User: The target is an endodeoxyribonuclease: MILELKIETQLVNWNEIAKMCWSSDKNKYGRTKKRQQLFIKHEIRNQIDVENYFGANNTTVYYEWHTSTHLDLGNMTAGEKFLADSINELELWDDDRYIQEIKHKRVVDKENYVIVRIKGAKKK

The starting nanobody is: QLQLVESGGGLVQAGGSLRLSCTASGSTDEMGWFRQGPGKEREFVAVIFKESGETYYVDSVKGRFTISRDNAKNTLYLQMNSLKSEDTAVYYCAAVDERTNDFAYWGKGTRVTVSS

All structures and effects discussed here are computed, with none measured by experiment. What does D102W do in the binder?

Model: Predicted affinity is far lower with D102W than for the starting design, which remains the running best. Binder Asp102 forms a salt bridge with target Arg45. Tryptophan removes the charge and adds a bulky ring, and either could be responsible, since the model cannot place this mutant reliably.

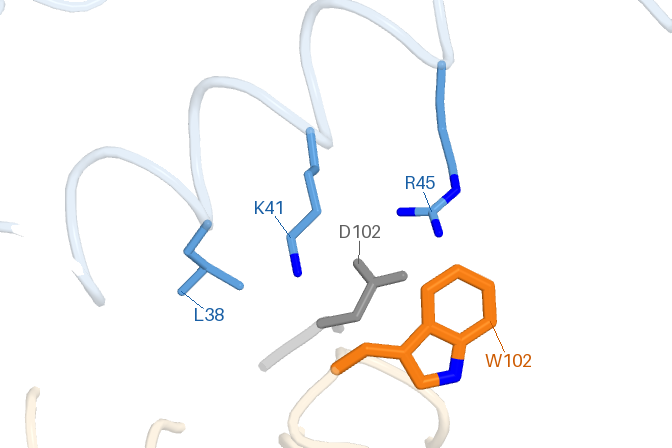
D102W is laid onto the earlier pose, with the old side chain in gray, the new one in orange, and target Leu38, Lys41 and Arg45 in blue. Each close-up shows one of several predicted models, with close polar atoms joined by dashes; the text counts only contacts that most of the models share.

User: What about D102I?

Model: D102I also scores far below the running best. Isoleucine is much smaller than tryptophan but equally unable to pair with target Arg45, and again no dependable pose emerges. Together, the two mutants suggest that the lost charge matters more than the added bulk.

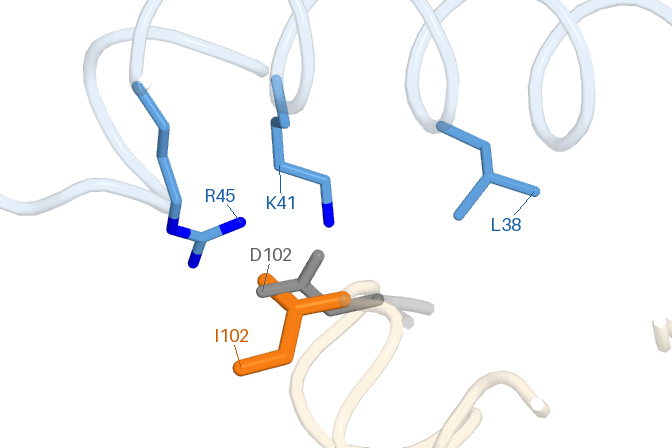
D102I is overlaid on the earlier pose beside target Leu38, Lys41 and Arg45.

User: How does V47Q fare?

Model: V47Q is predicted to impair binding severely. Val47, in the nanobody framework, rests against target Phe39. The mutant's placement is uncertain, but a longer, polar glutamine probably suits that aromatic ring less well than a compact hydrocarbon does.

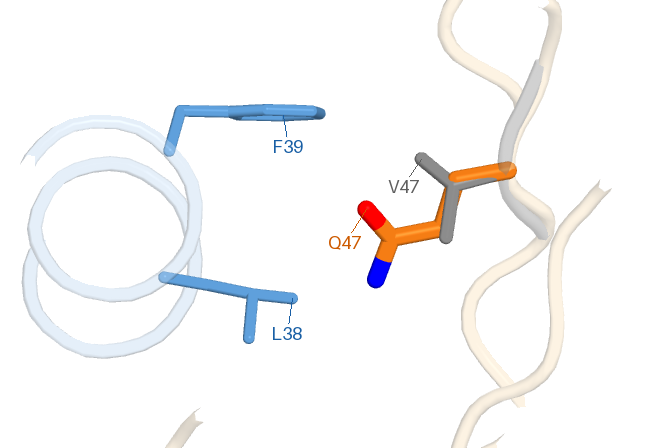
V47Q is superimposed on the earlier pose with target Leu38 and Phe39.

User: What happens with N101Y?

Model: By the model, the N101Y mutant is far less likely to bind. Binder Asn101 lies against target Lys34 and hydrogen-bonds to its backbone, while its own backbone bonds to target Lys41. Tyrosine yields no trustworthy pose, perhaps because its large ring cannot reproduce the small amide's close approach to the helix.

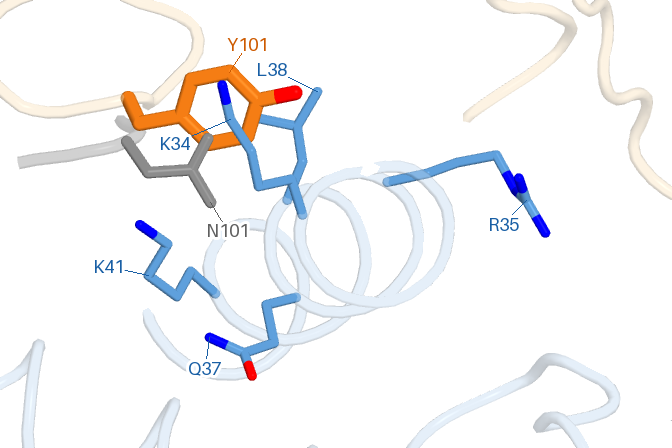
N101Y is shown with target Lys34, Arg35, Gln37, Leu38 and Lys41.

User: And D29F?

Model: D29F leaves predicted affinity essentially unchanged and is not carried forward. Binder Asp29 makes a salt bridge with target Lys34, whereas phenylalanine finds no lasting partner. The bridge seems dispensable, possibly because binder Glu30 pairs with the same lysine.

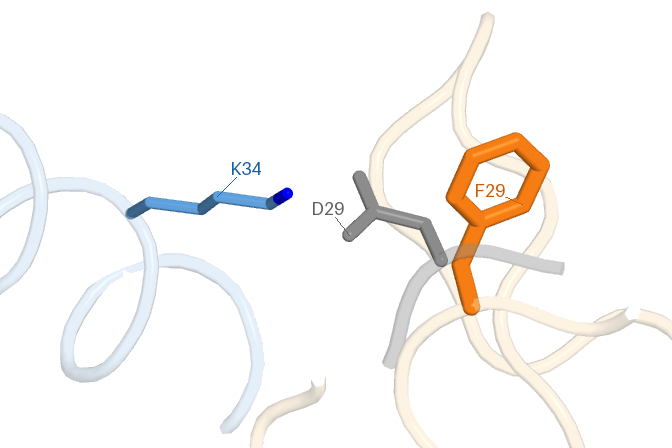
D29F is shown with target Lys34.

User: What does D29N do at that position?

Model: The D29N mutant scores about level with the running best, which stays as it is. Asparagine keeps aspartate's shape without its charge, and the bridge to target Lys34 disappears with nothing in its place. Two very different replacements thus suggest that this position contributes little.

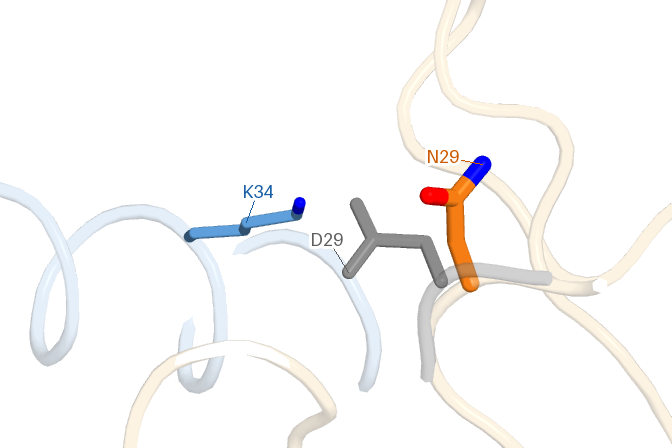
D29N appears alongside target Lys34.

User: How does V96L compare?

Model: Predicted affinity is much lower with V96L. Binder Val96 nestles against target Leu38, and the model finds no convincing arrangement for the mutant. Leucine is also hydrophobic, so its extra length and different branching are the likely problem.

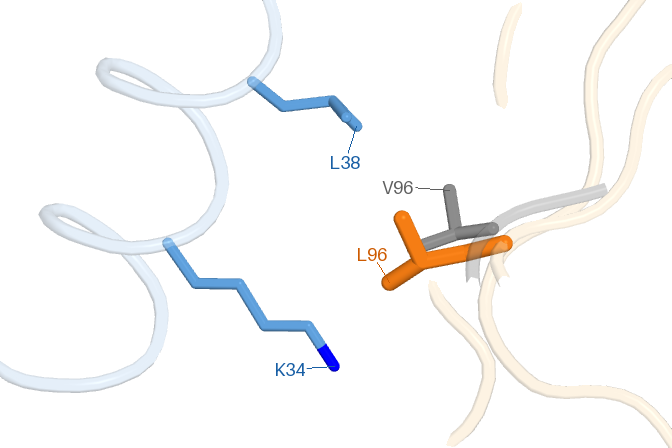
V96L is laid onto the earlier pose near target Lys34 and Leu38.

User: What is the effect of E54D?

Model: E54D is predicted to impair binding. Binder Glu54 forms a salt bridge with target Arg31. Aspartate keeps the charge but is one methylene shorter, so it may lack the reach, although the mutant's pose is too uncertain to confirm that.

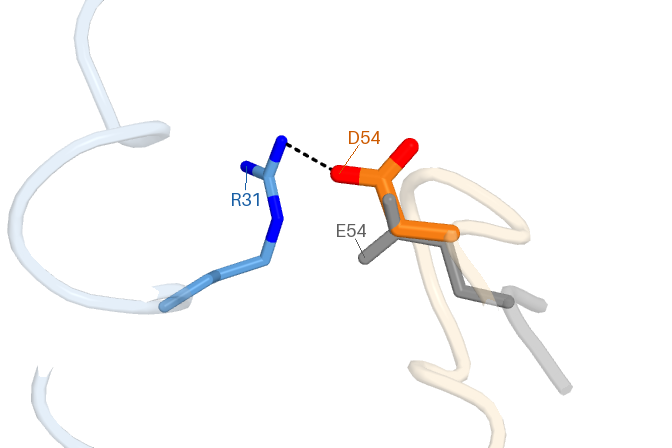
E54D is shown with target Arg31.

User: What about Y56Q?

Model: Y56Q scores below the running best. Binder Tyr56 both lies against target Arg35 and hydrogen-bonds to it. Glutamine can form hydrogen bonds but offers no aromatic face to the arginine, which may explain the result; its own contacts cannot be assigned reliably.

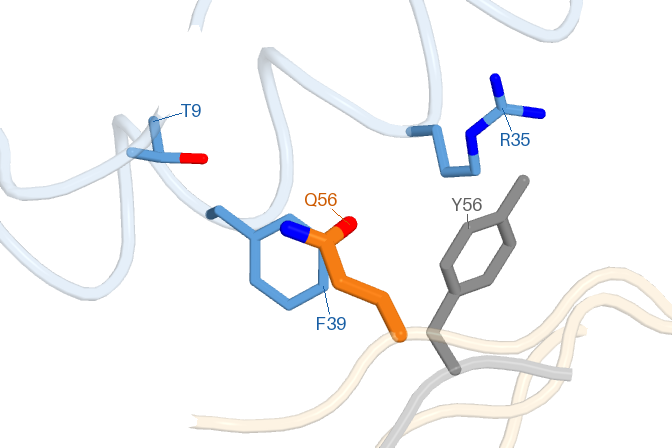
Y56Q appears with target Thr9, Arg35 and Phe39.

User: How does V96Y do?

Model: V96Y makes binding far less likely, by the model. Tyrosine puts a large ring where valine meets target Leu38, and no reliable pose results. Taken with V96L, this suggests there is little room beyond valine.

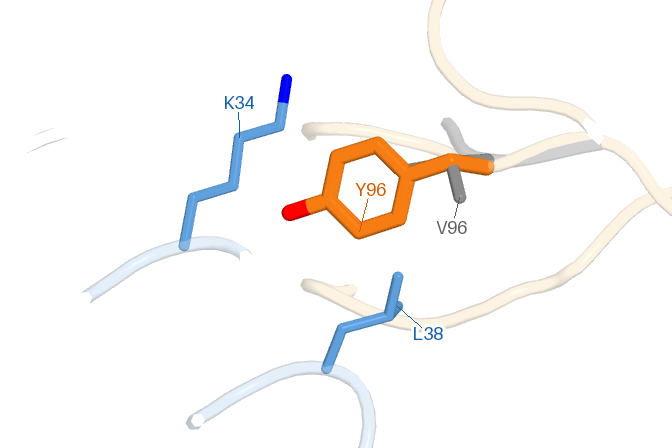
V96Y is overlaid on the earlier pose with target Lys34 and Leu38.

User: And Y56E?

Model: Predicted affinity is lower for Y56E, so the starting design is still the running best. Glutamate could in principle pair with target Arg35, but the model settles on no clear pose. As with glutamine, a flexible polar chain seems a poor substitute for the tyrosine ring.

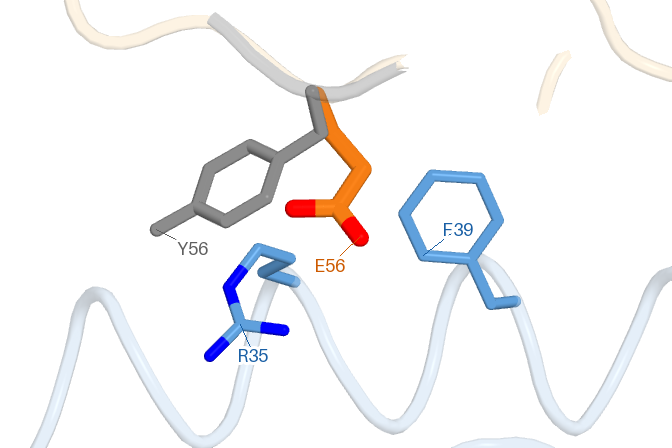
Y56E is superimposed on the earlier pose beside target Arg35 and Phe39.

User: What does S52D do?

Model: S52D is predicted to improve binding, and this mutant becomes the running best. Binder Ser52 only grazes target Arg31, whereas aspartate forms salt bridges with both Arg31 and Arg35. These arginines sit one helical turn apart, and a negative charge shared between them plausibly accounts for the gain.

Other contacts rearrange too. Binder Glu51 now pairs with target Arg31, binder Glu54 switches from Arg31 to Arg35, and binder Phe49 gains contact with target Phe39. Binder Asp29 and Glu30 both lose their bridges to target Lys34.

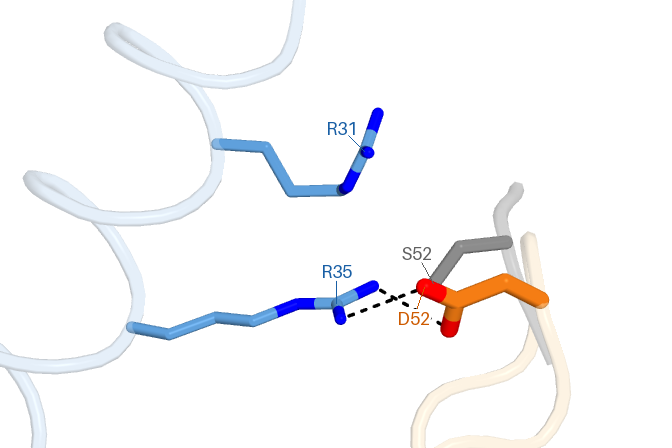
S52D is shown with target Arg31 and Arg35.

User: With S52D in place, what does N101F do?

Model: N101F scores below the new running best and is dropped. Phenylalanine keeps the contact with target Lys34 and the backbone hydrogen bond to target Lys41, and it also touches target Leu38. However, it loses asparagine's hydrogen bond to the Lys34 backbone. The extra hydrophobic contact apparently does not compensate, which is consistent with N101Y.

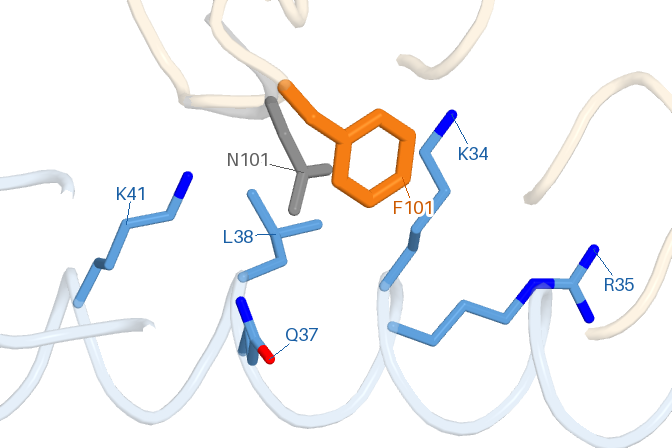
N101F appears with target Lys34, Arg35, Gln37, Leu38 and Lys41.

User: How does F103V fare?

Model: The F103V mutant is less likely to bind, by the model, and is not kept. Binder Phe103 presses against target Leu38, while the shorter valine makes no consistent contact, and the nanobody shifts. Binder Val47 and Phe49 leave target Phe39, and binder Glu51 loses its bridge to target Arg31.

In the shifted pose, binder Phe49 meets target Arg31, binder Glu41 touches target Asn46, and binder Asp52 comes close to the like charge of target Asp25. The ring at position 103 therefore seems to help hold the wider interface in place.

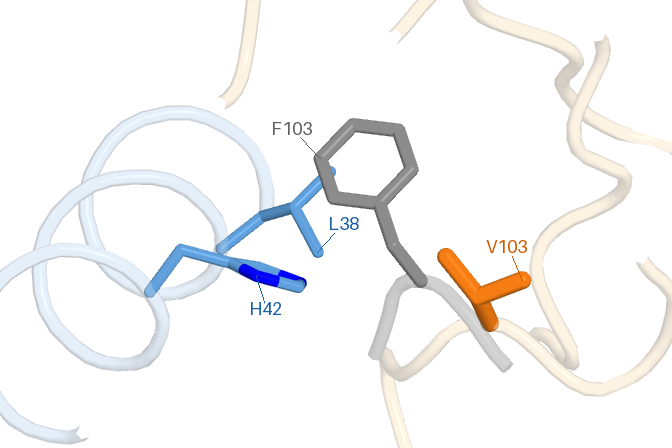
F103V is shown with target Leu38 and His42.

User: What happens with E30D?

Model: Predicted affinity is higher with E30D, which joins S52D in the running best. In this background, neither glutamate nor aspartate at binder position 30 has a persistent target partner, so the contacts do not explain the gain.

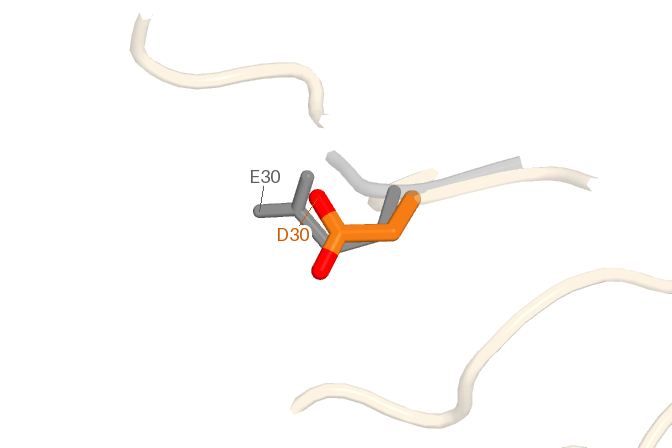
E30D is shown with no target residue close enough to draw.

User: What about D102E?

Model: D102E scores above the running best and is carried forward. Glutamate preserves the salt bridge with target Arg45 and also lies against target Lys41, while binder Asn101 gains contact with target Leu38. Unlike tryptophan and isoleucine, it retains the negative charge, and its extra methylene probably allows closer packing.

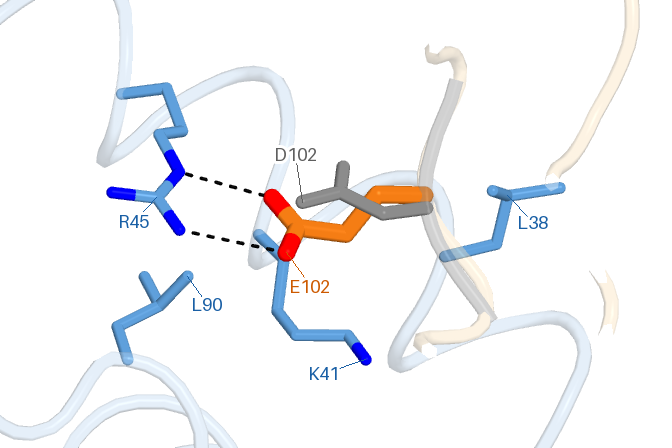
D102E appears with target Leu38, Lys41, Arg45 and Leu90.

User: Which design ranks highest overall?

Model: The E30D/S52D/D102E mutant does, scoring far above the starting design with a confidently predicted interface. Its sequence is: QLQLVESGGGLVQAGGSLRLSCTASGSTDDMGWFRQGPGKEREFVAVIFKEDGETYYVDSVKGRFTISRDNAKNTLYLQMNSLKSEDTAVYYCAAVDERTNEFAYWGKGTRVTVSS

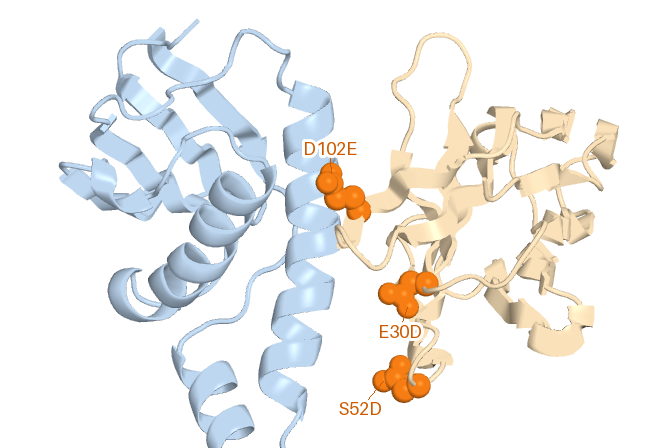
The whole complex shows the target in pale blue and the binder in pale orange, with the E30D/S52D/D102E side chains as orange spheres.

User: What does this target want from a binder?

Model: The predictions favor acidic side chains at both ends of the target's helical stretch from Arg31 to Arg45, with hydrophobic packing between them. At one end, binder Asp52 pairs with target Arg31 and Arg35, supported by binder Glu54. At the other, binder position 102 needs an acid for target Arg45, preferably glutamate.

In the middle, target Leu38 is met by the binder's compact Val96 and aromatic Phe103. Binder Phe44, Val47 and Phe103 cover target Phe39, while binder Phe34, Phe103 and Trp106 surround target His42. Binder Phe49 rests on target Arg35. The small amide of binder Asn101 suits the target Lys34 backbone, and binder Thr100 and Asn101 make backbone hydrogen bonds to target Lys41.

The predictions argue against hydrophobic replacements at binder position 102, larger residues at 96, aromatics at 101, glutamine at 47, and shorter side chains at 54 or 103. They also prefer tyrosine to glutamine or glutamate at 56 in the starting design, although it is not among the final contacts. Position 29 appears tolerant, and aspartate is favored at 30 without a contact to explain it.